# Mutating a nanobody against a Nonomuraea anti-sigma factor antagonist

The nanobody in this example covers a surface of the *Nonomuraea* anti-sigma factor antagonist where helices meet loops and neighboring strands. This surface offers a mixture of nonpolar side chains, charged groups and exposed backbone. The structures and binding outcomes described here are computed predictions, not measurements.

Target sequence: MSPPFGVRCRSLAAGALIVVSGELDATNVGRLESFISRERRRGRPLILDLAGLTFMDSMGLQVLLLVHADIRREGGTLHLAAVQDLPARILQLTGVWDALNIHADVTEAVAAVRDLEAGSKRLRS

Starting nanobody: QLQLVESGGGLVQAGGSMRLSCAASRNIGTDAVGWHRQAPGKQRELVAKINDGIIWYADSVKGRFTISRDNTKNTVYLQMNSLKVEDTAVYYCAAFDLAKIQRYWGQGTQVTVSS

Co-folded model of the target and the binder:
């Protein structure tokens, strides 16, 4: 029995962490997109913890790419952590894995975000 | 349209080093760029990539391979140290154009590591 789709937010010093669980498909991609839009901060990093995401179809993939593009346009970065086997297969088969910032777990994603922000502070006017 | 041209492959002794280069026909500073390899009888695998200034390596090459990018020359490099026979493969440069949601490949360059 698949767990129901769920999203929730946790605050981080460097940005937002959104936990996604269940199966991502056409019935709920709009919920994910709306939630991300509401909870993310313009120009800041966003981490998606995908440890609980057990399945993703092409609609879920499309939403992740749209969110990625929107965040980059605003000066932020999108990070995926703890991608499970089935979602990982679609990302790899489509080549999208190459275009996303994927980390083994949230700890690694947070470290990467901190490194980016340290570099950005060195470049301010 | 993006063209990618790899160079720098060849024959090298185990334990040796080699640097691959990938020249792009346009600025790729905003693209996700990386190196894949395909050994005989194996599936093509990603070994290293750069996206948004973040670098990723496959476990099999961590600590031995270094990816870098020179945006003034539209070139991506792969420095391969402590080479093993298992690193023998055709190495492909790739870039992902996020705006077009399209991946582009180079022609590949052969790396052969002899024992």
């Amino acid at each position: 029995m698949s767990p129901p789709f769920g999203v929730r937010c946790r605050s981080l010093a460097a940005g937002a962490l959104i936990v996604v669980s269940g199966e991502l498909d056409a019935t709920n991609v709009g919920r994910l997109e709306s939630f991300i839009s509401r909870e993310r901060r313009r120009g800041r990093p966003l981490i998606l913890d995908l440890a609980g995401l057990t399945f993703m179809d092409s609609m879920g993939l499309q939403v992740l790419l749209l969110v990625h593009a929107d965040i980059r346009r605003e000066g932020g970065t999108l990070h995926l952590a703890a991608v499970q086997d089935l979602p990982a297969r679609i990302l790899q088969l489509t080549g999208v894995w190459d275009a996303l910032n994927i980390h083994a777990d949230v700890t690694e994603a947070v470290a990467a975000v901190r490194d980016l922000e340290a570099g950005s502070k060195r470049l301010r006017s | 349209q993006l063209q990618l041209v790899e160079s720098g492959g060849g024959l090298v002794q185990a334990g040796g080093s080699m640097r691959l280069s990938c020249a792009a026909s346009r600025n790729i500073g905003t693209d996700a760029v990386g190196w894949h390899r395909q050994a005989p009888g194996k599936q093509r695998e990603l070994v290293a990539k750069i996206n948004d200034g973040i670098i990723w390596y496959a476990d099999s090459v961590k600590g031995r391979f270094t990816i870098s990018r020179d945006n003034t020359k539209n070139t991506v490099y792969l420095q391969m140290n402590s080479l093993k026979v298992e690193d023998t493969a055709v190495y492909y440069c790739a870039a992902f154009d996020l705006a077009k949601i399209q991946r582009y490949w180079g022609q590949g360059t052969q790396v052969t590591v002899s024992s």

At the outset, the nanobody's CDR1 touches target R72 and A99, CDR2 forms hydrogen bonds around target R72 and N101, and CDR3 lays hydrophobic side chains against target L65, H68 and V96. Each variant is built on the baseline, the best design so far, and compared with it. Residues belong to the nanobody unless marked as the target's.

## I54T and F96Y

For the I54T/F96Y variant, binding to the target is predicted to be worse. In the baseline, I54 of CDR2 rests against target N101 and L116, while F96 of CDR3 covers target G95, V96 and A99. The variant cannot be placed reliably on the target. Both mutations bring a hydroxyl into a packing contact, which may be unfavorable, but their effects cannot be separated.

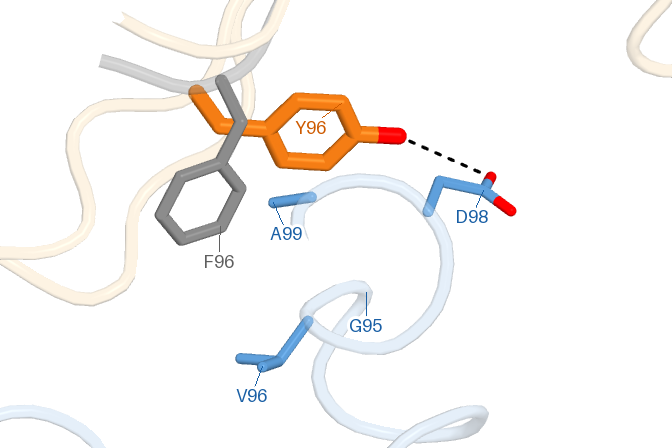
F96Y is shown with the old side chain in gray, the new one in orange, and target G95, V96, D98 and A99 in blue. The close-ups each come from a single predicted structure, whose polar contacts are dashed; some don't hold up in repeat predictions, and the text doesn't count them.

## I55T and L98F

The I55T/L98F variant is a keeper, with far better predicted binding. In CDR3, L98 touches target H68 and R72, and phenylalanine extends that contact to target A99 and L100. The gain comes despite lost hydrogen bonds from H36 to target D98 and from D52 to target N101. Position 55 makes no consistent contact either way, so the broader ring is a plausible cause, although it is not tested alone. Both mutations enter the baseline.

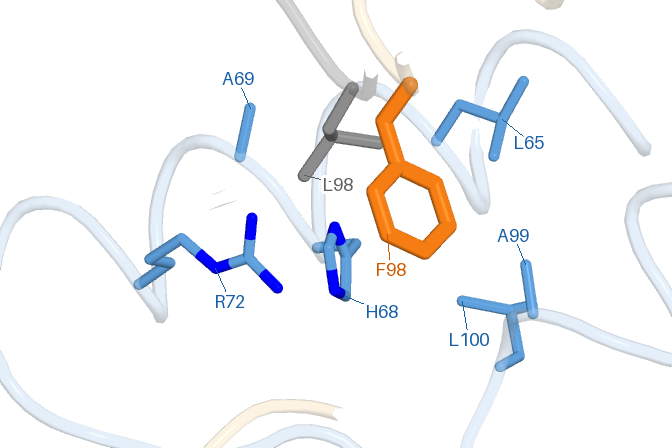
L98F is shown among target L65, H68, R72, A99 and L100.

## D31Y

Variant D31Y gives a predicted affinity gain and becomes the baseline. Aspartate and tyrosine alike only graze target R72 from this CDR1 position, so the local contacts do not explain the result. Elsewhere, I101 gains contact with target T94, which may reflect a small adjustment of the interface.

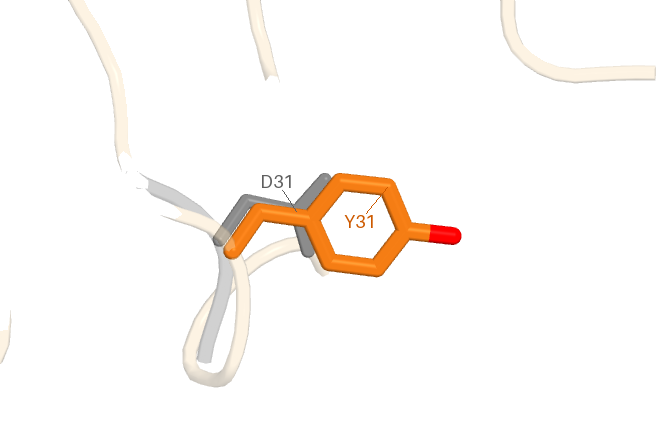
D31Y is shown with no target residue near enough to draw.

## D52Y

For the D52Y variant, the interface is predicted to be far weaker. D52 in CDR2 forms a salt bridge with target R72 and lies against target T77. With tyrosine, no dependable binding arrangement emerges. The mutation removes the negative charge that complements the arginine and adds a bulky ring, and either change could be responsible.

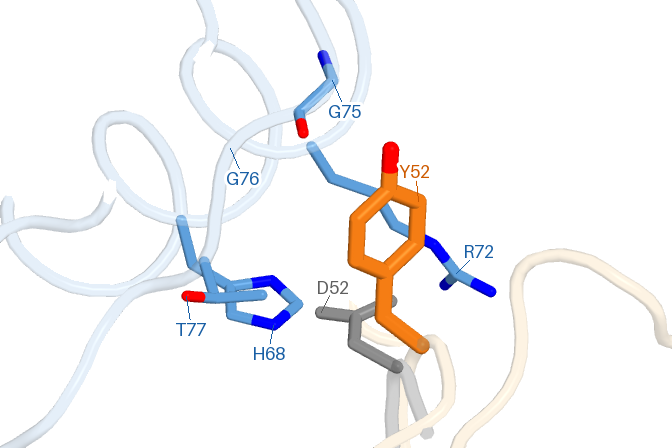
D52Y is shown beside target H68, R72 and T77.

## F98W

The F98W variant is dropped, as its modelled binding is far worse. Tryptophan retains the contacts of F98 with target H68, A99 and L100 and adds target R72 and V96. However, F96 loses target G95 and V96, and I54 loses target N101. New polar contacts from N51 and R103 do not compensate. The larger ring appears to make its contacts at the expense of neighboring packing.

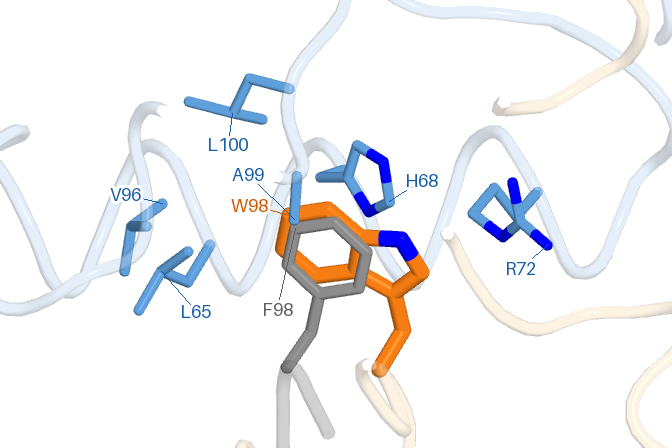
F98W is shown among target H68, R72, V96, A99 and L100.

## N51E and I54V

Variant N51E/I54V shows a large loss of predicted affinity. In the baseline, N51 of CDR2 hydrogen-bonds to target R72 and the backbone of target A99, while I54 touches target H79, N101 and L116. Neither replacement holds a consistent contact. The nanobody shifts, and T30 loses its backbone hydrogen bond to target R72. A longer, charged residue at 51 and a shorter one at 54 may both contribute.

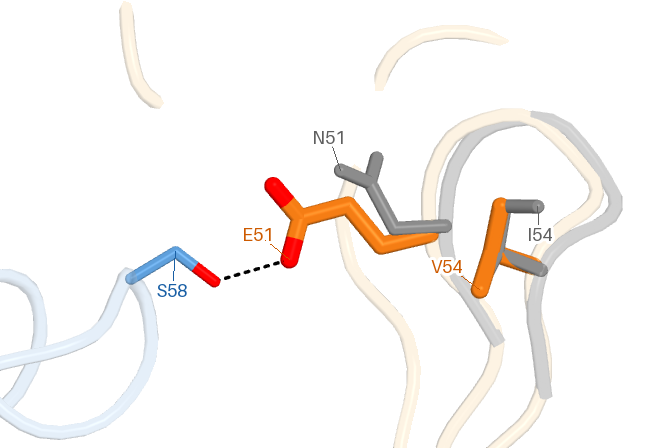
N51E and I54V are shown with target S58, with the old binder laid onto the new pose.

## R103Q

For the R103Q variant, binding is computed to be worse. R103 in CDR3 donates a hydrogen bond to the backbone of target G95, a residue that glutamine only brushes. I101 also loses target T94, although I54 gains target T77. The shorter, neutral side chain probably lacks the reach to secure this edge of the interface.

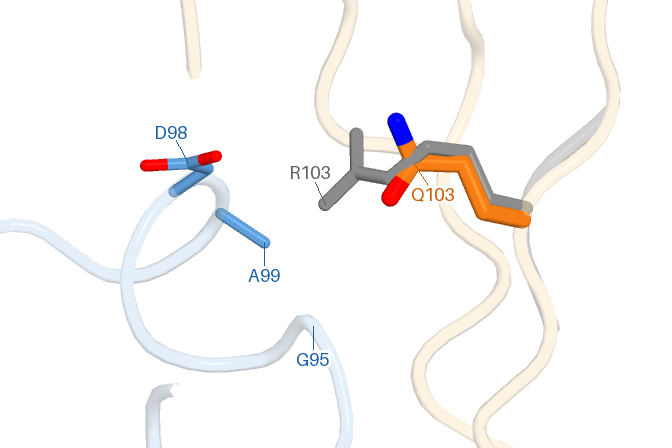
R103Q is shown near target G95, D98 and A99.

## F98L and R103Y

The F98L/R103Y variant is set aside, with far worse predicted binding. It replaces both the ring that meets target H68, A99 and L100 and the arginine that bonds to the backbone of target G95. The resulting complex is too uncertain for contacts to be assigned. The loss fits the earlier results at both positions but cannot be attributed to one alone.

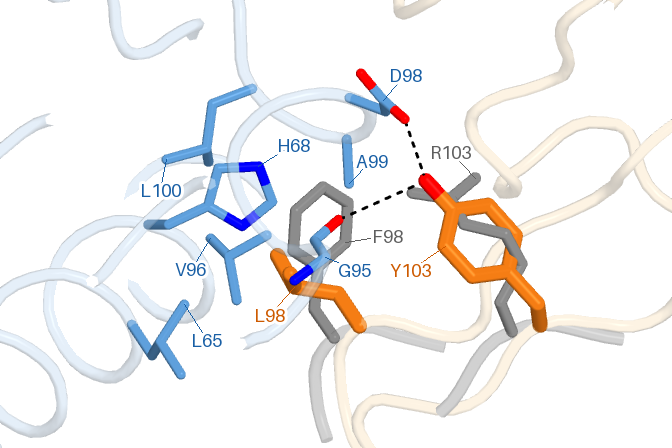
F98L and R103Y are shown with target H68, G95, D98, A99 and L100.

## I54W

Variant I54W brings a gain in predicted affinity and is carried forward. Tryptophan keeps the contacts of isoleucine with target H79, N101 and L116 and also reaches target H103. Its broad indole ring seems well suited to spanning this patch of strand, loop and helix.

The rest of CDR2 adjusts as well. N51 trades its hydrogen bond to the backbone of target A99 for one to target N101, and D52 leaves target T77 and bonds to target H68.

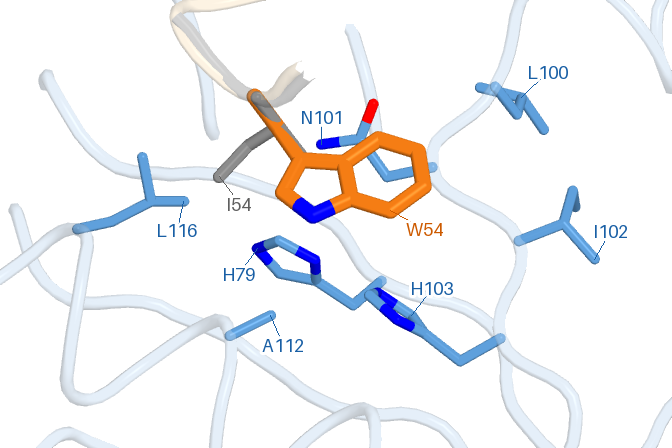
I54W is shown against target H79, N101, H103 and L116.

## N51V

For the N51V variant, the modelled interface is far weaker. N51 now hydrogen-bonds to target H68 and N101. Valine's branched, nonpolar side chain can make neither bond, and the variant has no well-defined position on the target. This suggests that the amide helps to locate CDR2.

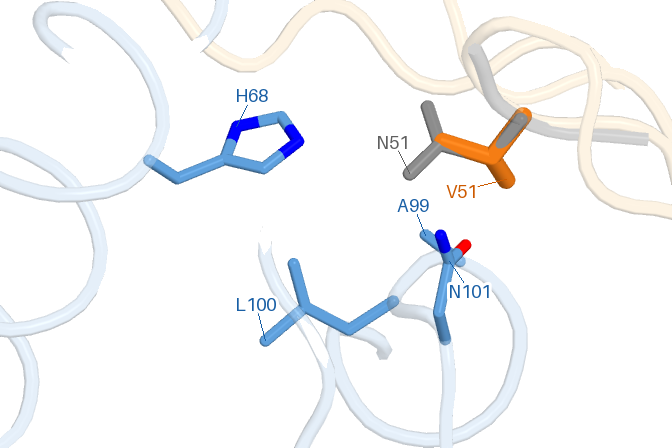
N51V is shown near target H68, A99, L100 and N101, with the variant laid onto the earlier design's pose.

## A32T

The A32T variant is discarded because it is expected to bind far worse. A32 in CDR1 sits against target A99. Threonine keeps that contact and adds a hydrogen bond to the same residue's backbone, but K49 loses its bond to the backbone of target W97, and D52 its bond to target H68. The extra bulk may unsettle CDR2, so that one new hydrogen bond costs more than it returns.

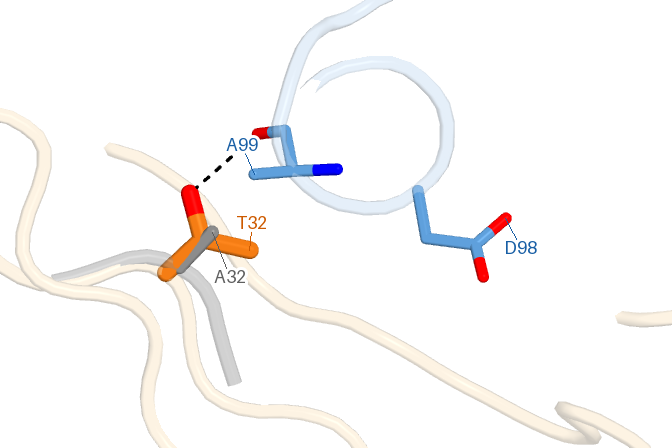
A32T is shown beside target D98 and A99.

## G53V and I101M

Variant G53V/I101M leads to a large predicted affinity loss. In the baseline, G53 of CDR2 lightly touches target L116, and I101 of CDR3 rests on target L65 and T94. The variant yields no trustworthy placement. Valine may restrict a turn that relies on glycine's flexibility, or methionine may fit less snugly than isoleucine, but the pair does not distinguish these possibilities.

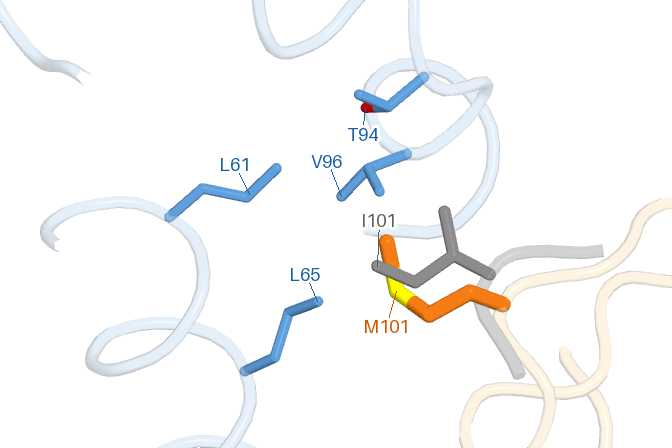
I101M is shown among target L61, L65, T94 and V96.

## K49E

For the K49E variant, predicted binding is far worse. K49 in CDR2 lies along target D98 and donates hydrogen bonds to the backbone of target W97, D98 and L100. Glutamate cannot donate to those carbonyl oxygens and may be repelled by the aspartate. The nanobody adopts a different pose, in which E49 bonds to target S58 and Q62 and touches target M59. The lysine therefore appears to anchor the baseline's orientation.

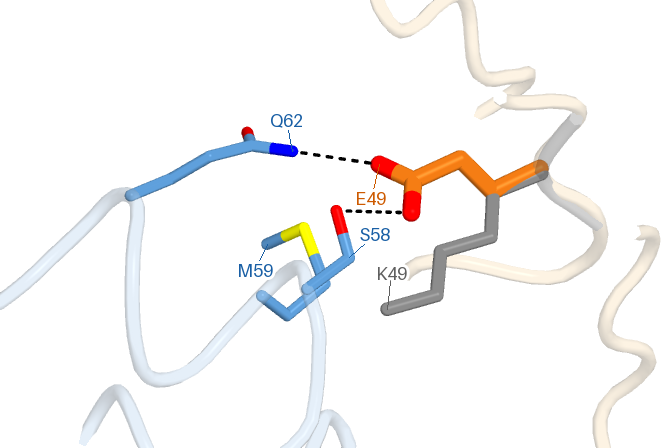
K49E is shown with target S58, M59 and Q62, with the old binder laid onto the new pose.

## I101W

The I101W variant is dropped, with far weaker computed binding. Isoleucine meets target L65 and T94, whereas tryptophan meets target L65 and V96. Although D52 regains target T77, it loses its bond to target H68, and packing disappears between T30 and target R72 and between F96 and target G95. The large ring seems to disturb the seating of all three CDRs.

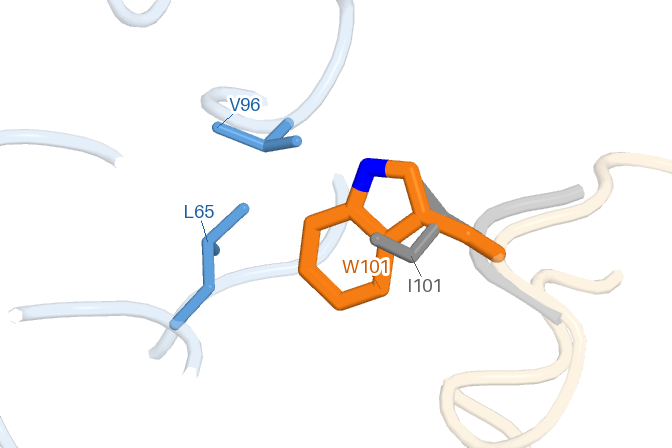
I101W is shown beside target L65 and V96, with the old binder laid onto the new pose.

## W54G

Variant W54G produces a large drop in predicted affinity. Lacking a side chain, glycine gives up the contacts with target H79, N101, H103 and L116. N51 and D52 recover some earlier contacts, but K49 and R103 lose hydrogen bonds to the backbone of target W97 and G95, respectively. The result supports a need for broad packing at 54, though added loop flexibility may also matter.

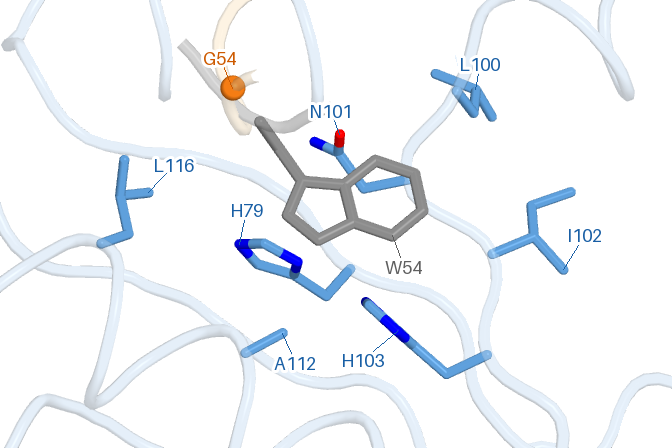
W54G is shown facing target H79, N101, H103 and L116.

## N51L

For the N51L variant, binding is expected to be far worse. Leucine is close to asparagine in size but cannot reproduce its hydrogen bonds to target H68 and N101, and the complex is again poorly defined. Together with N51V, this points to the missing polar group more than to a particular shape.

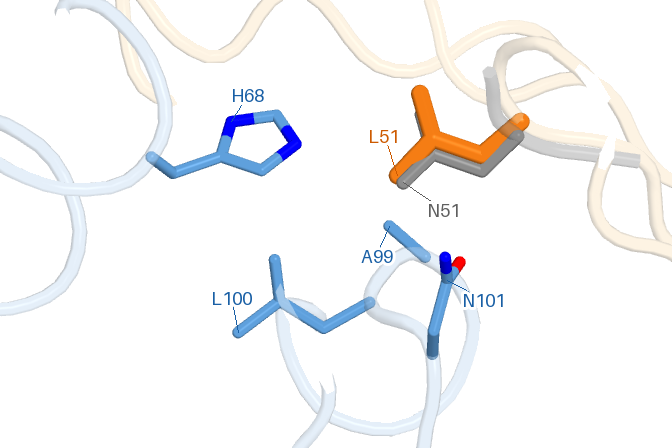
N51L is shown near target H68, A99, L100 and N101, with the variant laid onto the earlier design's pose.

## F96H

The F96H variant is not kept, since its predicted binding is far worse. Histidine preserves the contacts of phenylalanine with target V96 and A99 but loses target G95. R103 also releases the backbone of target G95 and forms a salt bridge with target D98. A smaller, more polar ring probably covers this nonpolar patch less well.

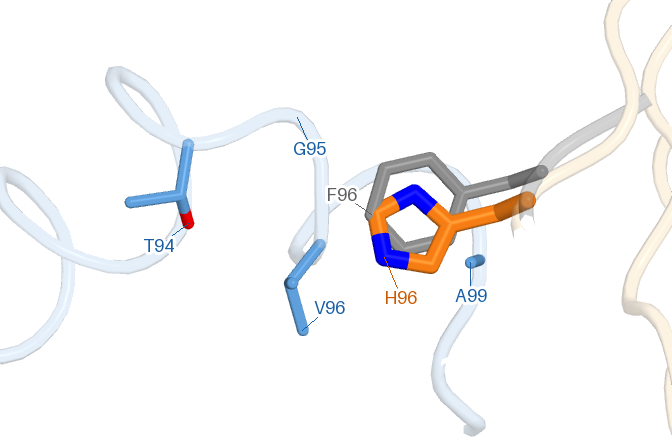
F96H is shown against target T94, G95, V96 and A99.

## D31Y, I54W, I55T and L98F together

The best design carries these four mutations. Its interface is modelled with confidence, and it is predicted to bind far better than the starting nanobody.

Best sequence: QLQLVESGGGLVQAGGSMRLSCAASRNIGTYAVGWHRQAPGKQRELVAKINDGWTWYADSVKGRFTISRDNTKNTVYLQMNSLKVEDTAVYYCAAFDFAKIQRYWGQGTQVTVSS

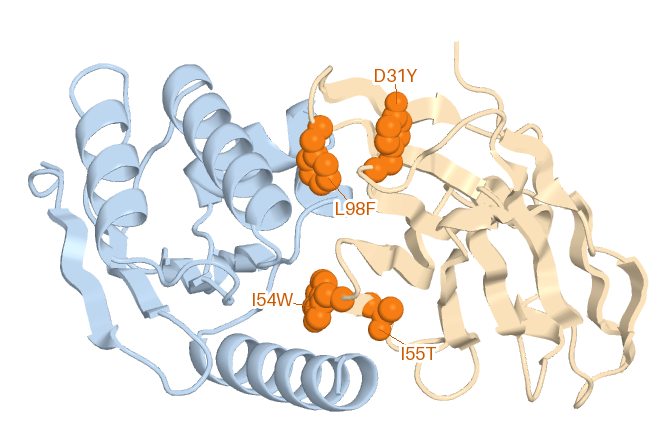
The whole complex is shown with the target in pale blue, the nanobody in pale orange, and the side chains of D31Y, I54W, I55T and L98F as orange spheres.

In CDR2, the predictions favor precise polar contacts beside a broad aromatic one. Lysine at 49 bonds to the target backbone, asparagine at 51 to target H68 and N101, and aspartate at 52 pairs with target R72. Tryptophan at 54 spans target H79, N101, H103 and L116.

In CDR3, they favor phenylalanine at 96 and 98, both meeting target A99, isoleucine at 101 against target L65 and T94, and arginine at 103 reaching target G95. In CDR1, they favor a small alanine at 32 and, for reasons the contacts leave unclear, tyrosine at 31.

The changes to avoid, by the same predictions, are charge reversal at 49, hydrophobic replacements at 51 or 52, smaller residues at 54, a more polar ring at 96, and extra bulk at 32. Tryptophan is favored at 54 but disfavored at 98 and 101, where its new contacts come with lost packing elsewhere in the interface.